Q: A tyrosine set among isoleucines and arginines marks this site on dephospho-CoA kinase from the Parcubacteria group.

The target sequence is: MVIGITGTTGAGKDTIADYLKTLGFAYHSLSDIIRDECAKKNIPLDRDNLIAMGNELRGKLGPGVLGKLTAEKIQNLGETKAIAVSIRNPAEVAELKKMPGFFLISVDAPIDIRYNRIKTRGRIEDSVTFEKFKAQEETELAGSANQQQLNNVMTLADFRIKNDETFENLHRRVDEILKKT

The starting 69-residue minibinder is: MPPPTFRNEVEYYIFLAAREYYEDNGNGDKTDEEVLAFAREIYERLFGDQADELTEKNVARIFAYLDEL

Computed backbone of the complex, before any changes:
Amino acid sequence: MVIGITGTTGAGKDTIADYLKTLGFAYHSLSDIIRDECAKKNIPLDRDNLIAMGNELRGKLGPGVLGKLTAEKIQNLGETKAIAVSIRNPAEVAELKKMPGFFLISVDAPIDIRYNRIKTRGRIEDSVTFEKFKAQEETELAGSANQQQLNNVMTLADFRIKNDETFENLHRRVDEILKKT
Amino acid sequence: MPPPTFRNEVEYYIFLAAREYYEDNGNGDKTDEEVLAFAREIYERLFGDQADELTEKNVARIFAYLDEL
Repeated sequence: MVIGITGTTGAGKDTIADYLKTLGFAYHSLSDIIRDECAKKNIPLDRDNLIAMGNELRGKLGPGVLGKLTAEKIQNLGETKAIAVSIRNPAEVAELKKMPGFFLISVDAPIDIRYNRIKTRGRIEDSVTFEKFKAQEETELAGSANQQQLNNVMTLADFRIKNDETFENLHRRVDEILKKT
Repeated sequence: MPPPTFRNEVEYYIFLAAREYYEDNGNGDKTDEEVLAFAREIYERLFGDQADELTEKNVARIFAYLDEL
């Protein structure tokens, strides 16, 4: 069983991944392929080099290459329970879905919940209030090409979690999904 | 090690969001210095010198940028 996790920043991807690790799932980031390729070529692992390597791999070997290579790594390690994160595009999902028993979970939450989660986990001082956050409409960057790519991945999810209340229920929602598979 | 210093609350929030991004993508071992360097680059790219308040608009821009990476 291999589980892909996708979703928006601050929605609970790491909470789901951490819970699955406690159940014996091995953790794989598609970005690990990029880091491994840089290491093979003695390229420093700074952010600019990682971006350039990711673009080179997808440009030369196809947009799904990181999904394909991650699937091969999981199979070569003989892992029966694994997690795949850092899924950036639909072609990567298509390659991962070639593995028998792969399914994709998407997680999202309203922006105010995502903001407050990051604030709370990051120990932002209590003097920073939600009032400023509520003062403006959510109108920027909607429908941008980059946001459209994440939305395209999320529409391919086999299970969709909308975390619109609290994050304590994420473990229960994951358990419900695991019962259906 | 001394704590990082921040230009304003927007840069501080970007630092927290960048750390979340790294944790979500298997990079939880990044140092505070590396996360701060990333956060400062994001601040300059998205806002330059024009953002000093955490508004929904500014938070949405931060999240949209991180979600594309």

How is each candidate judged?

A: Against the baseline, the best design so far. Every structure and binding outcome here is computed, not measured. Changed residues always belong to the binder, and the partners they contact belong to the target.

Q: What does Leu66→Thr do in helix 3?

A: It is predicted to bind far worse. Leucine only grazes Thr9, yet with threonine the binder cannot be placed reliably. So slight a contact does not explain this; leucine may support the binder's own fold.

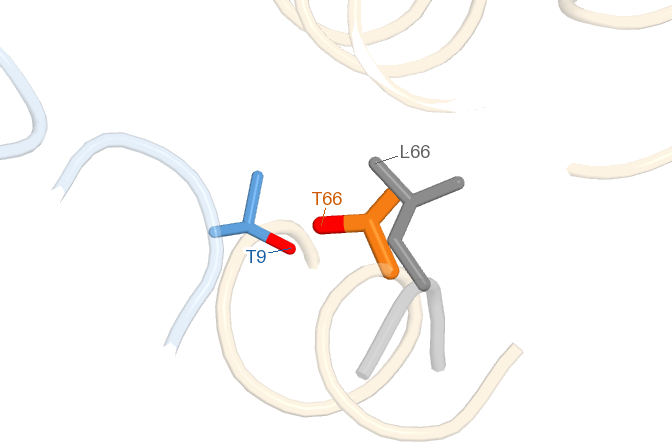
Leu66→Thr near target Thr9, overlaid on the baseline pose, with the old side chain gray, the new one orange and target residues blue. Only one of the repeated predictions is pictured each time, with dashes for its possible hydrogen bonds; the text counts only contacts that most of the models share.

Q: And Thr55→Ser, in the loop before helix 3?

A: Predicted binding is far worse. Threonine rests against Gln136, while the serine version finds no dependable position. The missing methyl group may help packing or loop shape.

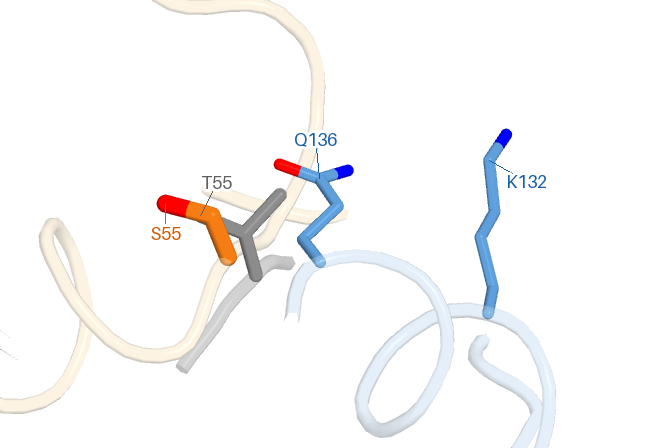
Thr55→Ser beside target Lys132 and Gln136.

Q: How about Asp67→Asn in helix 3?

A: This too is predicted to bind far worse. Aspartate forms a salt bridge with Arg114, hydrogen-bonds to Thr9 and touches Thr8 and Leu150. Asparagine is similar in size but neutral, and leaves the complex uncertain, suggesting that charge is part of what matters.

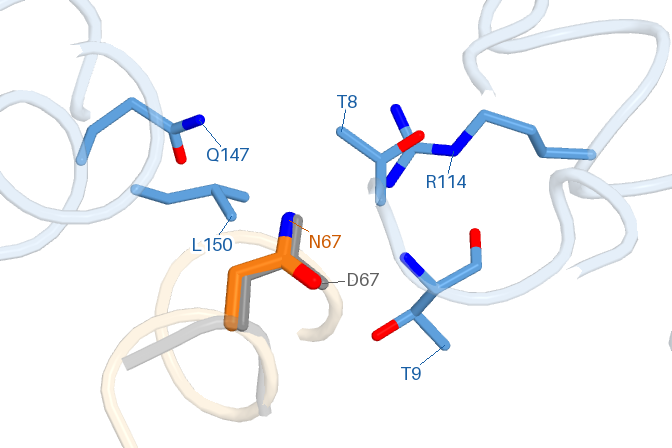
Asp67→Asn on the baseline pose, near target Thr9 and Arg114.

Q: What if Asp67→Glu comes with Lys57→Glu in the same helix?

A: The pair is predicted to bind far worse, with no trustworthy arrangement. Position 67 keeps its charge but lengthens, while position 57 reverses the charge that pairs with Glu140. Either could be responsible.

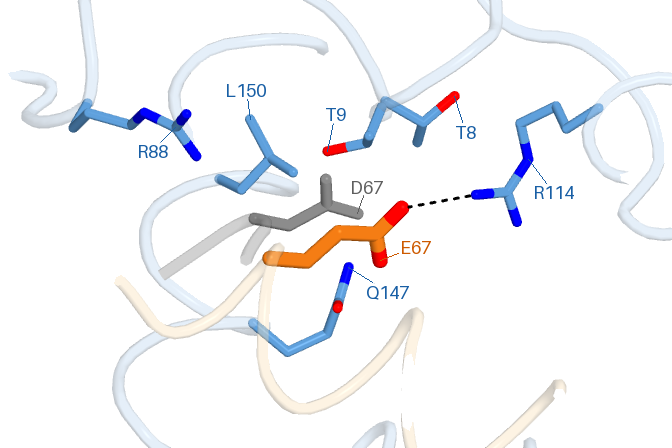
Asp67→Glu among target Thr9, Arg88 and Arg114.

Q: What about Tyr12→Phe in helix 1 with Phe63→Ala in helix 3?

A: The prediction is far worse binding, without a settled pose. In the baseline, Tyr12 hydrogen-bonds to the Arg123 backbone, and Phe63 nestles among Thr9, Ile111, Arg114, Tyr115 and Ile118. Removing that ring plausibly leaves a cavity, though the two effects cannot be separated.

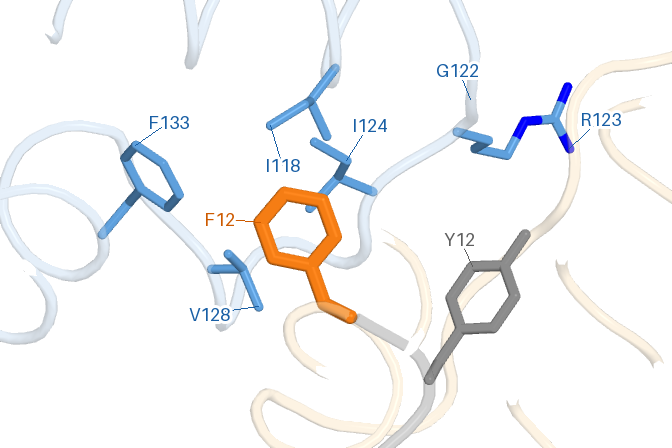
Tyr12→Phe near target Gly122, Arg123 and Ile124.

Q: Suppose Asn25→Tyr, Asn27→Phe and Lys30→Val, around the end of helix 1, accompany Asp67→Gln?

A: That candidate is predicted to bind far worse, and its placement is unclear. It gives up side chains that hydrogen-bond to Ser86 and Arg35, one that skims Leu45, and the charge facing Arg114. The lost polar pairings may add up.

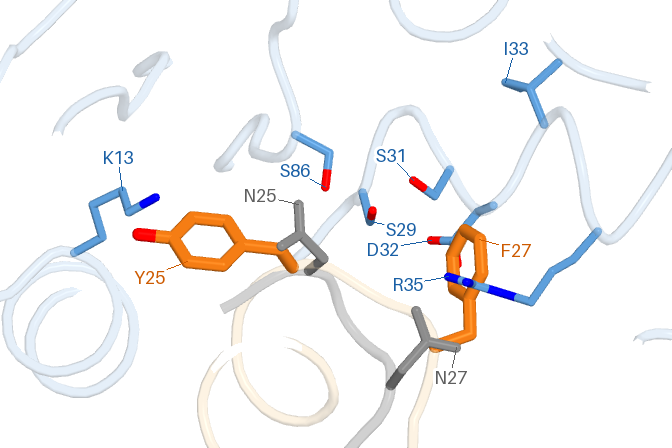
Asn25→Tyr and Asn27→Phe on the baseline pose, near target Ser29, Arg35 and Ser86.

Q: How does Tyr13→Phe fare in helix 1?

A: It is predicted to bind better and becomes the baseline. The ring still lies against Tyr115 and Ile118, although its hydrogen bond to the Tyr115 backbone and its Lys119 contact disappear. This patch seems to suit a purely nonpolar ring. Elsewhere, binder Tyr21 gains a hydrogen bond to Arg88.

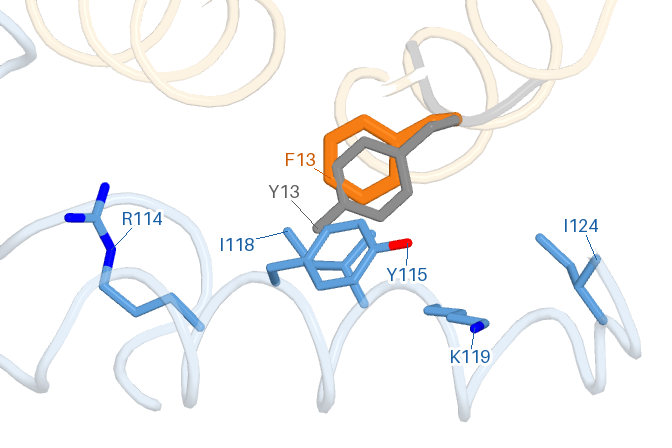
Tyr13→Phe beside target Tyr115, Ile118 and Lys119.

Q: And Leu54→Ile, in the loop before helix 3?

A: Binding is predicted to be far worse. Leucine only brushes Tyr115 and Val128, so contacts do not explain why the isoleucine version lacks a convincing fit. Branching nearer the backbone might disturb the loop.

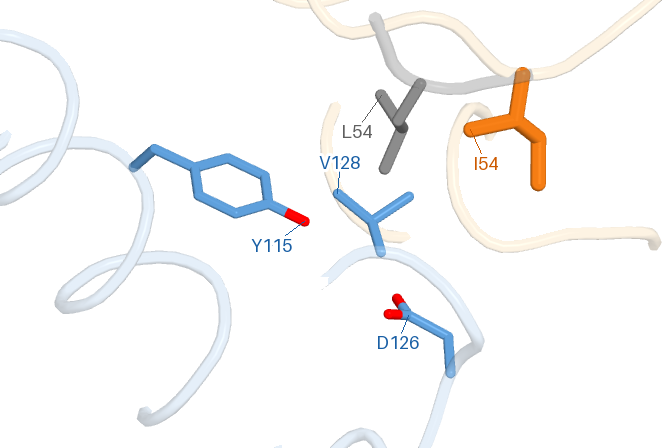
Leu54→Ile on the baseline pose, near target Tyr115 and Val128.

Q: What does Leu69→Phe do at the binder's tail?

A: It is predicted to bind worse. The ring reaches Ile51 and the backbone still bonds to Arg88, but binder Tyr12 loses a hydrogen bond to Gly122 and binder Leu16 leaves Ile124. The extra bulk may shift the binder.

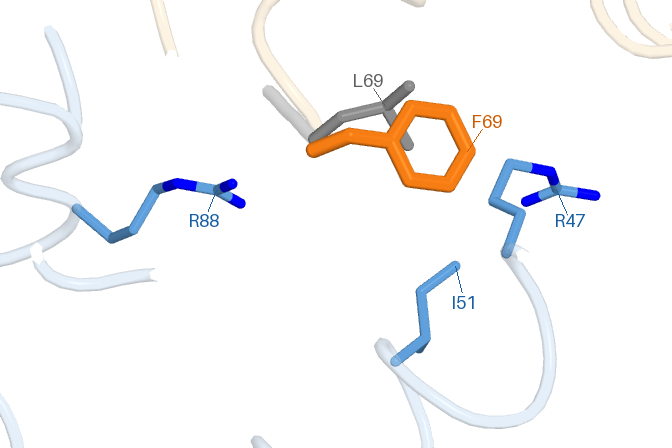
Leu69→Phe with target Arg47, Ile51 and Arg88.

Q: What about Phe13→Val, Glu23→Asp and Asp24→Ser in helix 1, plus Phe63→Met?

A: Together they are predicted to bind far worse, with no clear docking position. Both rings against Tyr115 and Ile118 go, as does the charge pairing with Lys13, and the acid facing Arg121 shortens. No single change can be blamed.

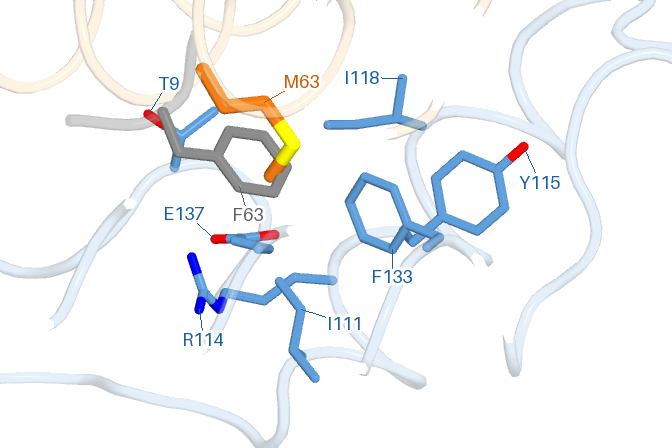
Phe63→Met among target Ile111, Tyr115 and Ile118.

Q: And Asp24→Arg with Ala64→Arg in helix 3?

A: Far worse binding is predicted, and the pose is unresolved. Arginine at 24 would replace a salt bridge to Lys13 with repulsion. At 64, where alanine just reaches Asn146 and Gln147, it may cause crowding.

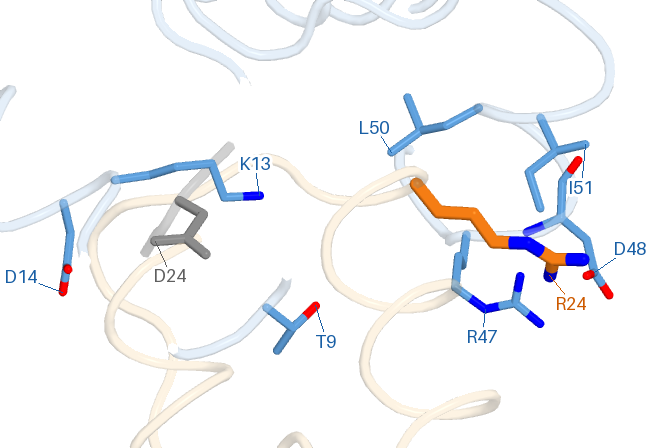
Asp24→Arg on the baseline pose, near target Lys13 and Asp14.

Q: What happens with Tyr12→Lys, Asp24→Glu, Asn27→Glu and, in helix 3, Glu68→Ser?

A: This candidate is predicted to bind far better, and all four changes carry forward. Glu24 keeps the Lys13 salt bridge and now reaches Thr9 and the Gly10 backbone. Lys12 still touches Ile124 but drops the bond to Gly122, Glu27 loses the hydrogen bond to Arg35, and Ser68 retains only Asn146. The longer acid at 24 is a plausible contributor, but nothing isolates it.

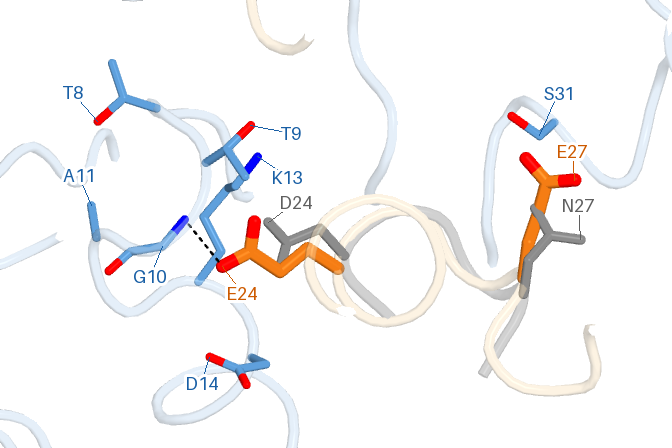
Asp24→Glu and Asn27→Glu with target Gly10, Lys13 and Ser31.

Q: How about Glu23→Arg, Leu54→Phe, Asp67→Glu and, early in helix 3, Glu56→Asp?

A: These are predicted to bind far worse. Arg23 pairs with Asp14 but faces the like charge of Arg121. Phe54 loses Val128, and the shorter Asp56 lets go of Phe130 and Glu131. Glu67 keeps the Arg114 salt bridge, so the cost may lie elsewhere, including binder Glu20's lost bridge to Arg117.

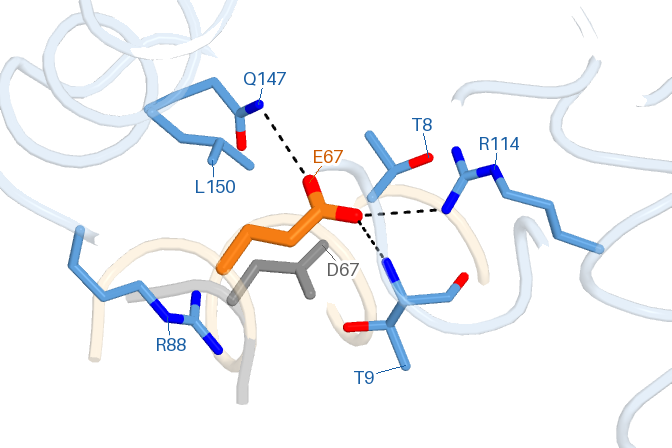
Asp67→Glu near target Arg88, Arg114 and Gln147.

Q: What of Leu16→Phe in helix 1 with Arg61→Glu in helix 3?

A: The pair is predicted to bind better and joins the baseline. Phe16 keeps Gly122 but loses Ile124, and position 61 hardly meets Leu141 either way, so local contacts offer little explanation. A small repositioning may help, as binder Glu9 now meets Asp126 and binder Glu56 engages Lys132.

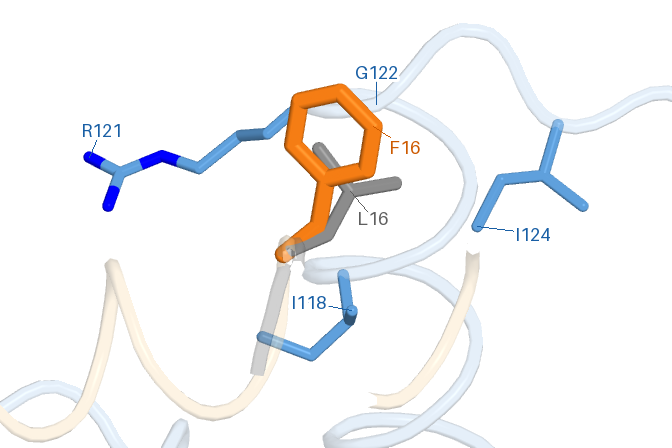
Leu16→Phe beside target Gly122 and Ile124.

Q: And Lys12→Gln, Glu20→Asp and Glu23→Asp in helix 1, with Val59→Leu in helix 3?

A: That set is predicted to bind far worse. Gln12 keeps Ile124, and Leu59 adds Ile111 and Phe133. Both shortened acids still pair with Arg121, but Asp20 no longer reaches Arg117, a loss that may outweigh the added packing.

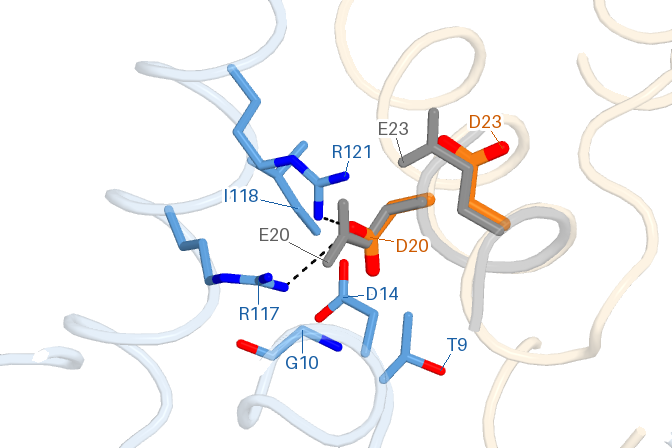
Glu20→Asp and Glu23→Asp with target Asp14, Arg117 and Arg121.

Q: What about Glu20→Gln, Tyr22→Glu and Glu27→Asn, with Phe38→Val in helix 2?

A: It is predicted to bind about the same, so the baseline stays. Gln20 trades its salt bridges for hydrogen bonds to Asp14 and Arg121. Asn27 replaces a salt bridge to Arg35 with hydrogen bonds to Ser31 and Arg35, while positions 22 and 38 draw away from Arg47. Less repulsion from Asp14 may offset the losses.

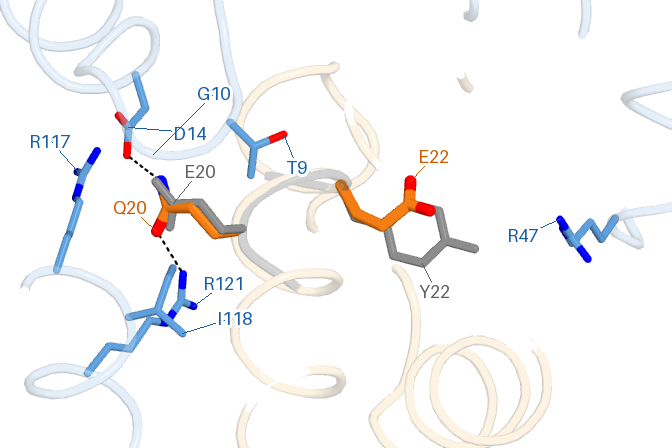
Glu20→Gln and Tyr22→Glu near target Asp14, Arg47 and Arg121.

Q: Which design comes out best overall?

A: The one carrying Tyr12→Lys, Tyr13→Phe, Leu16→Phe, Asp24→Glu, Asn27→Glu, Arg61→Glu and Glu68→Ser. It is predicted to bind far better than the start, in a confidently modelled complex.

Its sequence is: MPPPTFRNEVEKFIFFAAREYYEENGEGDKTDEEVLAFAREIYERLFGDQADELTEKNVAEIFAYLDSL

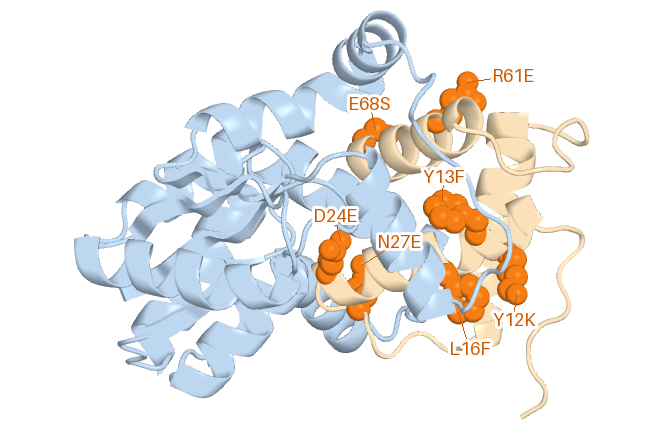
The whole complex, with the target pale blue, the binder pale orange and side chains that differ from the start as orange spheres.

Q: So what does this target want from a binder?

A: The predictions favor nonpolar rings at binder positions 13 and 63, against target Tyr115 and Ile118, with acids nearby to meet the target's positive charges. Asp67 paired with Arg114 has the most direct support among those acids. Glutamates at 20, 23 and 24 reach target Arg117, Arg121 and Lys13, though their evidence comes from combined changes, and glutamine at 20 is tolerated in one combination. Binder Glu56 holds the target loop around Lys132 and Phe133.

The predictions disfavor neutralizing Asp67 or putting a ring at 69, as well as combinations that shorten the glutamates, place arginine at 23 or 24, or remove the Phe63 ring. They also favor keeping binder Leu54, Thr55 and Leu66, where even modest changes are costly despite sparse contact with the target.